The target is thioredoxin: MSEDQQAYHVVCPHCQATNRVPAARLSAAPNCGKCSKPILTGTPHELNAQTVNKVIQKNDVLTIVDFWASWCQPCLMMAPEFKTAASQLPQVVFAKVQTDKYEQAAAPYNIRSLPTMVAFRNGKEVARQSGALPSNQIVQWVQSLKA

The starting nanobody, numbered sequentially along its chain, is: QVQLQESGGGLVQAGGSLTLSCAVSGLISSIRVSGWFRQAPGKEREFVAAISSSGRKTYYTDSVKGRFTISRDNAKNTVFLQMNSLKPEDTAVYYCAAARVTTSGGLFYLSYEIYWGQGTQVTVSS

In silico complex, binder last:
């Protein structure tokens, strides 16, 4: 309602351009100013070794990164729950890093167990949660970080 | 905790074969997955192969499929990597890894904690 005096930087998941999005437009399905593709879709974005640092460092919108591996059964169990949580919180960026494919992308974040969700704001880690969670617990955890 | 000891590394000519072994000890009853990673000089460590504790599921990176076979002997708590048709590109330090399940609450709070061996050198000469 009256939250529109602030703007957030959001990195486009498609072309990596940094966009400035007014708070009032975060839930309005904004498009990238460079490539015209949607940038806040309520779905998790796959990150790789070339994109992970820019997304984490340049996003000042709350960004949740799921660090996972293909051989990790709790990770696979959480994947649909993470997607459901993302759909309920379209103003939050949800992203994933597959550590058995992109180990160097995970190395700076000291991931010692899987799955681990790490929350970032303004380029800084603000929280982490180890272990698989159902979607309602993911949503509650993320909402506790917005307070 | 979990301790991992690799053996079987060495120098081999291209086209040759080598078997790596990893003895696993400590809190082994909660291990769900064991496997191998490798790190070539100047490159990032990369996944090679993994096997479930039951032995029923195996995982391989594409560059080793058809040439490498992971297996385990549960009675001896040992994981093996049979490496055939070796190429110079397979030269690396090979690390054994094991994932131990941890429970920190209700039904959903499962996670895999990762333990690493010290590594064993494999050198494939042309």
């Amino acid at each position: 309602m009256s939250e529109d005096q602030q703007a957030y930087h959001v990195v486009c998941p498609h072309c990596q351009a940094t966009n400035r999005v007014p708070a009032a437009r975060l839930s309005a399905a904004p498009n990238c100013g460079k490539c015209s593709k949607p940038i806040l879709t309520g779905t998790p974005h796959e990150l790789n070794a070339q994109t992970v640092n820019k997304v984490i460092q340049k996003n000042d919108v709350l960004t949740i990164v799921d660090f996972w591996a293909s051989w990790c059964q709790p990770c696979l169990m959480m994947a649909p729950e993470f997607k459901t949580a993302a759909s309920q919180l379209p103003q939050v960026v949800f992203a994933k890093v597959q550590t058995d494919k992109y180990e160097q992308a995970a190395a700076p974040y000291n991931i010692r167990s899987l799955p681990t969700m790490v929350a970032f704001r303004n380029g800084k880690e603000v929280a982490r949660q180890s272990g698989a969670l159902p979607s309602n617990q993911i949503v509650q955890w993320v909402q506790s970080l917005k307070a | 905790q979990v301790q991992l000891q690799e053996s079987g590394g060495g120098l081999v000519q291209a086209g040759g074969s080598l078997t790596l072994s990893c003895a696993v000890s400590g809190l082994i009853s909660s291990i769900r997955v064991s496997g191998w990673f490798r790190q070539a000089p100047g490159k990032e460590r990369e996944f090679v192969a993994a096997i479930s504790s039951s032995g029923r599921k195996t995982y391989y990176t594409d560059s080793v499929k058809g040439r490498f076979t992971i297996s385990r002997d549960n009675a001896k708590n040992t994981v093996f990597l049979q490496m055939n048709s070796l190429k110079p590109e397979d030269t690396a330090v090979y690390y054994c890894a094991a994932a131990r399940v941890t429970t920190s609450g209700g039904l959903f709070y499962l996670s895999y904690e990762i333990y690493w061996g010290q590594g064993t050198q494999v050198t494939v000469s042309s």

Every structure and effect described here comes from comparing computed models of the complex, and none is measured.

## Candidate 1: T103Y and L107Y

Both mutations place tyrosine in the binder's CDR3, where neither T103 nor L107 has a consistent target contact. The pair is predicted to stabilize the complex and enters the parent sequence. Y107 now rests against target M77, while Y103 still has no regular partner. In the framework, F47 gains a backbone hydrogen bond to target E103. The ring at 107 plausibly adds useful packing, though the two mutations are not tested separately.

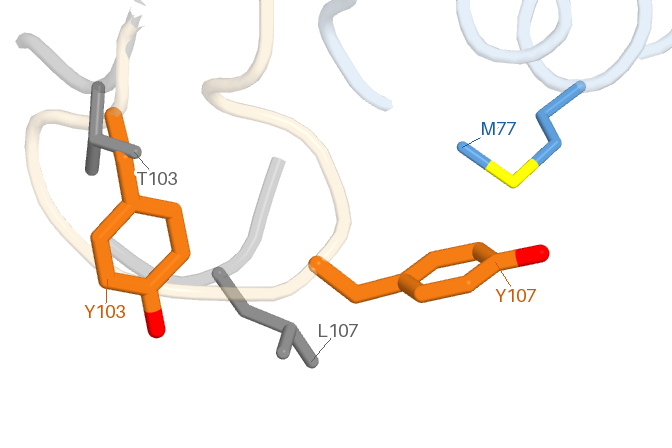
L107Y and T103Y are shown with target M77, with old side chains in gray, new ones in orange and target residues in blue. In every panel, a dashed line is a polar contact in that particular model; a bond that most other predictions lack is treated as absent in the text.

## Candidate 2: Y59I and L110F

Binder Y59, in CDR2, lies against target S70 and W71. L110, in CDR3, contacts target P74 and forms a backbone hydrogen bond with target A132. Mutating both is predicted to destabilize the complex strongly, so the parent sequence stays. I59 only grazes its former partners, whereas F110 keeps its contacts and adds target M77. Several framework contacts also go. A branched aliphatic side chain probably covers the target's tryptophan less well than a flat ring does.

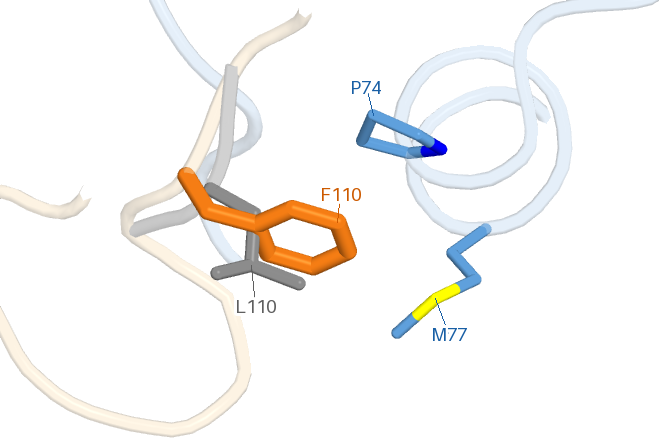
L110F is shown with target P74 and M77.

## Candidate 3: S34M and Y109A

S34, in CDR1, makes no lasting target contact, while Y109, in CDR3, touches target L133 and bonds through its backbone to target A132. The mutations are predicted to stabilize the complex, and both carry forward. M34 remains outside the interface. A109 sits against target G131 and L133, and binder Y107 gains target Q129 and W141. Trimming position 109 may give the nearby tyrosine room to settle.

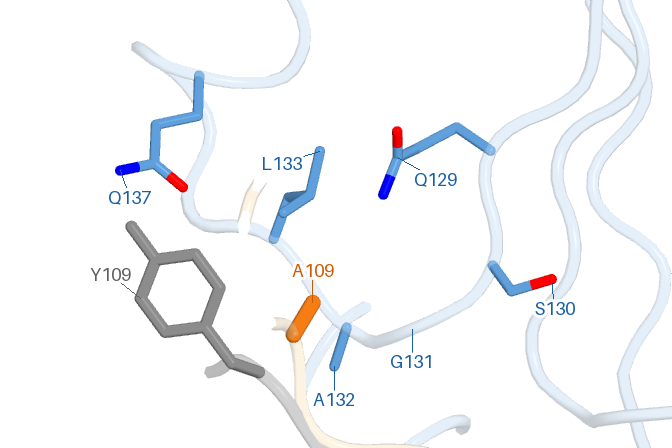
Y109A is shown with target Q129 through L133 and Q137.

## Candidate 4: Y59M and L110M

Methionine replaces both Y59, which contacts target W71, and L110, which contacts target P74 and A132. Marked destabilization of the complex is predicted, and neither mutation is kept. M59 reaches target S70 and W71, and M110 preserves leucine's contacts. Elsewhere, binder V33, E44 and E46 lose contacts while F37 and I114 gain them. These exchanges do not clearly explain so large a loss, although flexible methionines may fit less snugly.

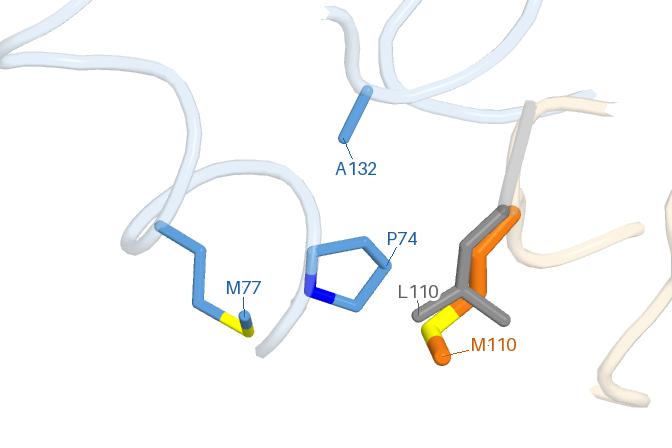
L110M is shown with target P74, M77 and A132.

## Candidate 5: Y59D and S104V

Binder Y59 leans on target W71, and S104, in CDR3, just brushes target Q129, S130 and G131. This candidate is predicted to destabilize the complex severely and is dropped. The binder can no longer be placed reliably, so its new contacts are unknown. One likely cost is exchanging an aromatic ring for a small, charged carboxylate beside the target's tryptophan.

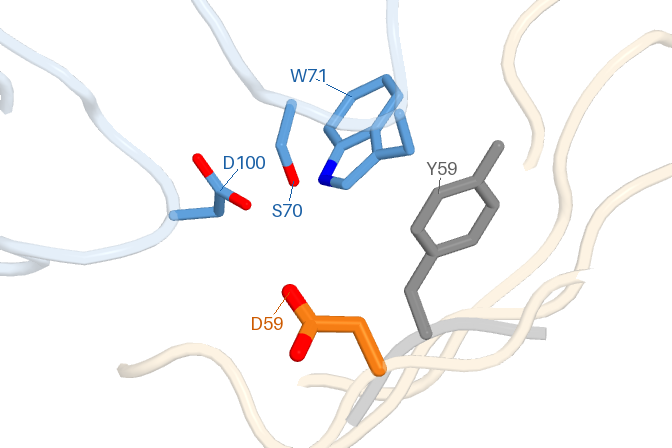
Y59D is shown with target S70, W71 and D100.

## Candidate 6: Y59F and G106Q

Y59F removes the hydroxyl from the ring facing target W71, and G106Q adds a side chain where CDR3 lightly touches target Q129. Together they are predicted to stabilize the complex, and they join the parent sequence. F59 contacts both S70 and W71 of the target, while Q106 only skims target Q129 and W141. The hydroxyl appears dispensable when the ring is retained, but either mutation could supply the gain.

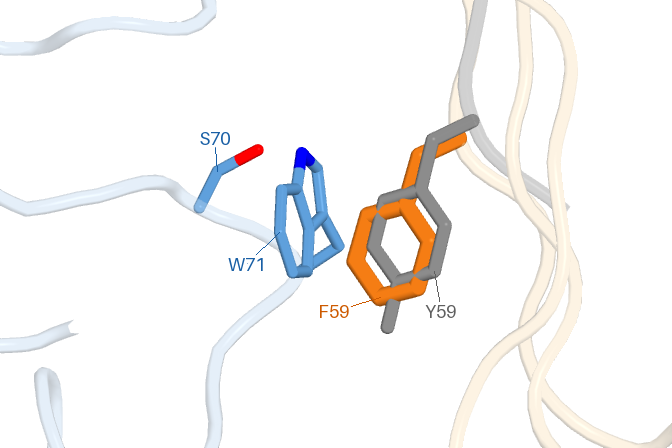
Y59F is shown with target S70 and W71.

## Candidate 7: Q106G and A109Y

Two CDR3 positions revert to their starting residues: Q106, in faint contact with target Q129 and W141, and A109, which sits on target G131. The reversions are predicted to destabilize the complex greatly, leaving the parent sequence in place. G106 has no persistent contact. Y109 recovers target L133 and the backbone bond to A132, but binder Y107 loses target Q129 and L133. The two tyrosines seem to compete for the same surface.

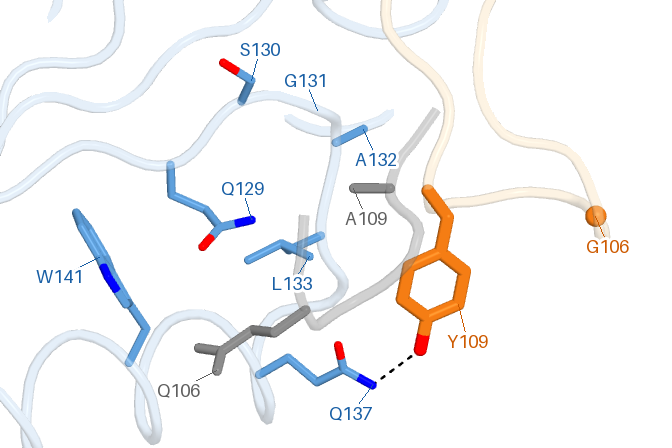
A109Y and Q106G are shown with target Q129 through L133, Q137 and W141.

## Candidate 8: Y107N and A109Y

This pair moves the tyrosine two positions along CDR3. In the parent sequence, Y107 spans target Q129, L133, Q137 and W141, and A109 meets target G131. The move is predicted to destabilize the complex and is not adopted. N107 retains only a glancing contact with target Q137, while Y109 spreads over target G131 through P134 and Q137. A ring at 109 apparently replaces only part of what one at 107 provides.

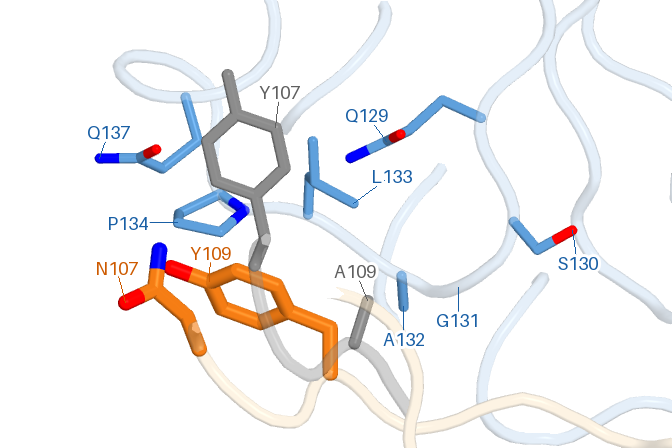
A109Y and Y107N are shown with target Q129 through P134 and Q137.

## Candidate 9: Y107S and Y112L

Binder Y107 covers the patch around target L133 and W141. Y112, also in CDR3, lies against target W71, C72 and P74 and shares a backbone hydrogen bond with target L114. Replacing both rings is predicted to destabilize the complex sharply, so both tyrosines stay. S107 scarcely reaches target L133 and Q137, whereas L112 keeps the same partners. Lost packing at 107 is the more visible explanation, though leucine may also fill its site less well.

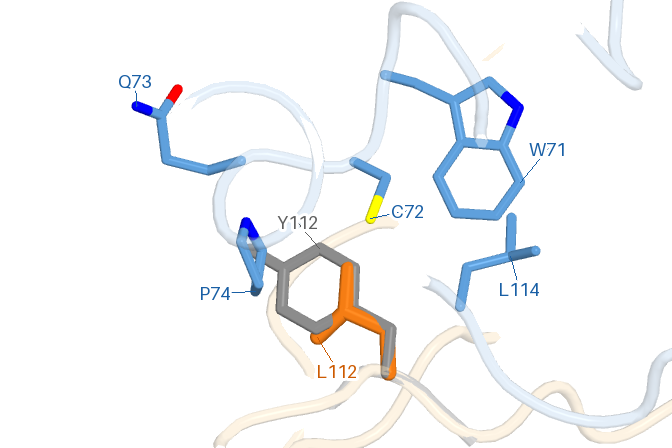
Y112L is shown with target W71 through P74 and L114.

## Candidate 10: F59L and L110W

F59, against target S70 and W71, becomes smaller, while L110, against target P74, becomes larger. The prediction is a much less stable complex, and the parent sequence is retained. L59 touches only target W71. W110 keeps the backbone bond to target A132 and covers target Q73, P74 and M77, and binder R45 gains a salt bridge to target E103. These additions may fail to offset the missing ring at 59, or tryptophan may itself fit poorly.

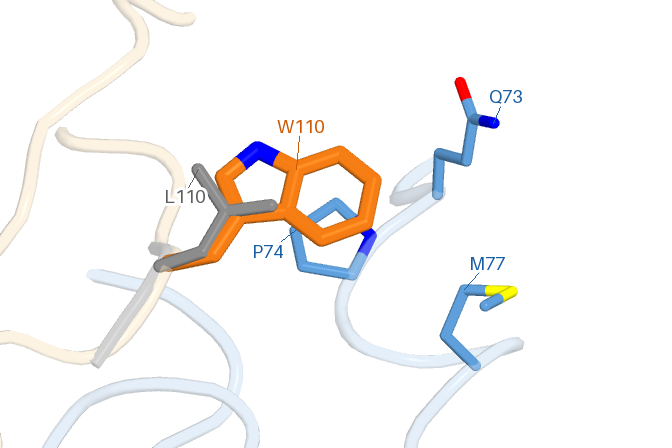
L110W is shown with target Q73, P74 and M77.

## Candidate 11: E113N and I114L

In CDR3, E113 grazes target R112 and S113, while I114 contacts target W71 and L114 and bonds backbone to backbone with target R112. The mutations are predicted to destabilize the complex and are set aside. The binder shifts its pose: N113 brushes only target R112, and the new leucine holds only target W71, without the backbone bond. Contacts elsewhere are both gained and lost. Isoleucine's branching near the backbone may help keep this segment aligned.

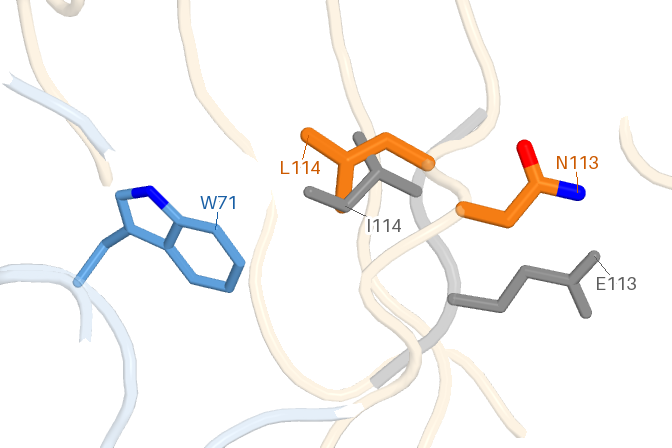
I114L and E113N are shown with target W71, with the old binder laid onto the new pose.

## Candidate 12: F59M and S111D

Binder F59 rests on target S70 and W71, and S111, in CDR3, lightly contacts target S113, L114 and G131. These mutations are predicted to destabilize the complex heavily, and neither carries forward. No dependable binding pose emerges. Losing the ring at 59 may again hurt, and aspartate at 111 could put a charge where the target limits its access to water.

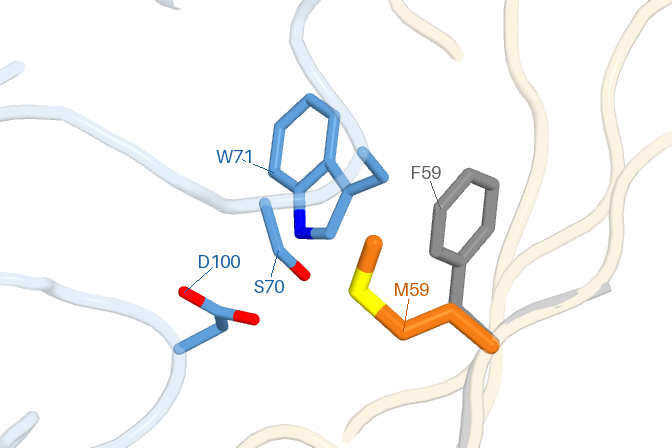
F59M is shown with target S70, W71 and D100, with the variant laid onto the earlier design's pose.

## Candidate 13: Y107F and A109F

Phenylalanine replaces Y107, which contacts target Q129, L133, Q137 and W141, and A109, which contacts target G131. A large destabilization of the complex is predicted, so the parent sequence stands. F109 occupies target L133, P134 and Q137, leaving F107 with only a marginal touch on Q137. This again suggests that bulk at 109 displaces the ring at 107, although the lost hydroxyl could also matter.

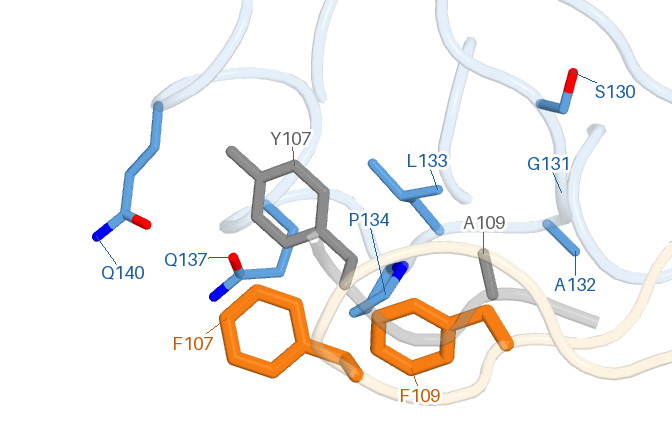
A109F and Y107F are shown with target S130 through P134, Q137 and Q140.

## Candidate 14: L110W and S111D

Binder L110 sits on target P74 and bonds to the backbone of A132, while its neighbor S111 skims target S113, L114 and G131. Changing both is predicted to destabilize the complex severely, and the candidate is rejected. Its pose is too uncertain to assign contacts. Added bulk and charge may disrupt this stretch of CDR3, which pairs closely with the target's backbone.

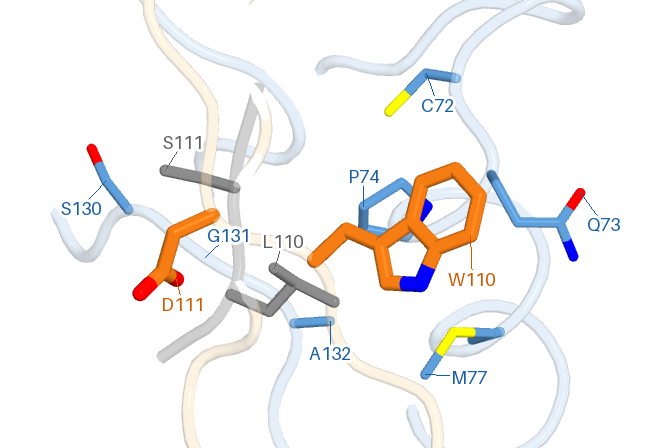
L110W and S111D are shown with target P74, M77, G131 and A132, with the variant laid onto the earlier design's pose.

## Candidate 15: Q106L and Y112Q

Binder Q106 makes slight contact with target Q129 and W141, whereas Y112 engages target W71, C72, P74 and the backbone of L114. The pair is predicted to destabilize the complex strongly and is not kept. No reliable placement is found for the binder. The likelier cause is position 112, where a flexible, polar glutamine would poorly replace a ring on a largely nonpolar patch.

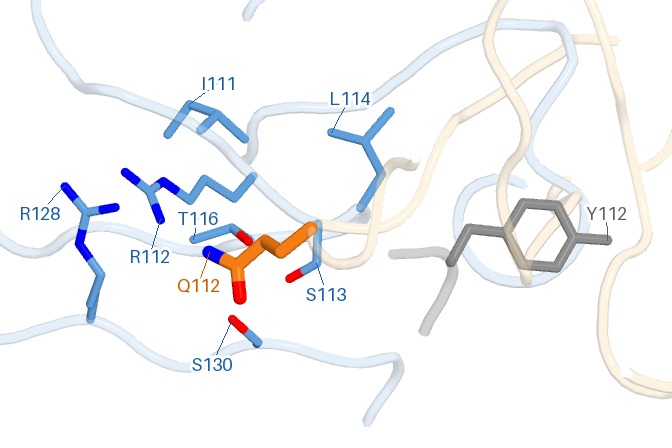
Y112Q is shown with target R112, S113 and L114, with the variant laid onto the earlier design's pose.

## The resulting design

Candidate 6 is the best design, carrying S34M, Y59F, T103Y, G106Q, L107Y and Y109A. Its interface is modelled with confidence, and its complex is predicted to be far more stable than the starting one.

Its sequence is: QVQLQESGGGLVQAGGSLTLSCAVSGLISSIRVMGWFRQAPGKEREFVAAISSSGRKTFYTDSVKGRFTISRDNAKNTVFLQMNSLKPEDTAVYYCAAARVTYSGQYFALSYEIYWGQGTQVTVSS

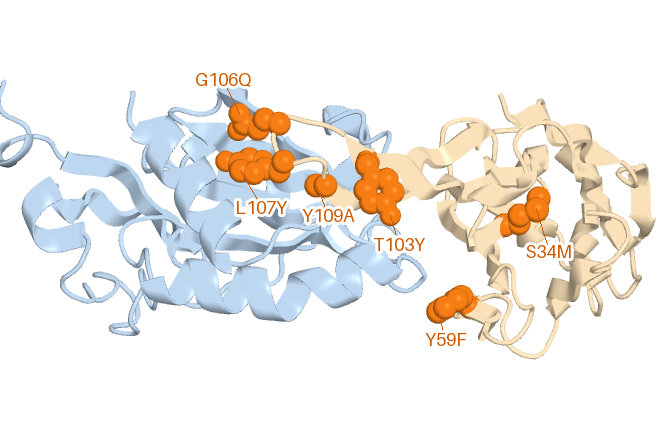
The whole final complex is shown with the target in pale blue, the binder in pale orange and the side chains that differ from the start as orange spheres.

## What the predictions favor

The predictions favor a nonpolar enclosure for target W71, built from binder V33, F47, A50, F59, Y112 and I114. Positions 59 and 112 appear to need aromatic rings, since every candidate that removes either fares worse. Three backbone hydrogen bonds align CDR3, joining binder L110, Y112 and I114 to target A132, L114 and R112, respectively. Leucine at 110 and isoleucine at 114 remain the preferred side chains. Framework E44 and F47 extend the interface onto the target helix bearing E103, Q104 and A107.

On the patch formed by target Q129, L133, Q137 and W141, the favored arrangement is tyrosine at binder 107 with a small residue at 109. Binder M34, Y103 and Q106 make little or no contact, and their individual value is unknown.

Because all mutations come in pairs, these preferences are inferences. They argue against nonaromatic residues at 59, 107 or 112, bulky rings at 109 or 110, and aspartate at 111, even where the new residue touches more of the target.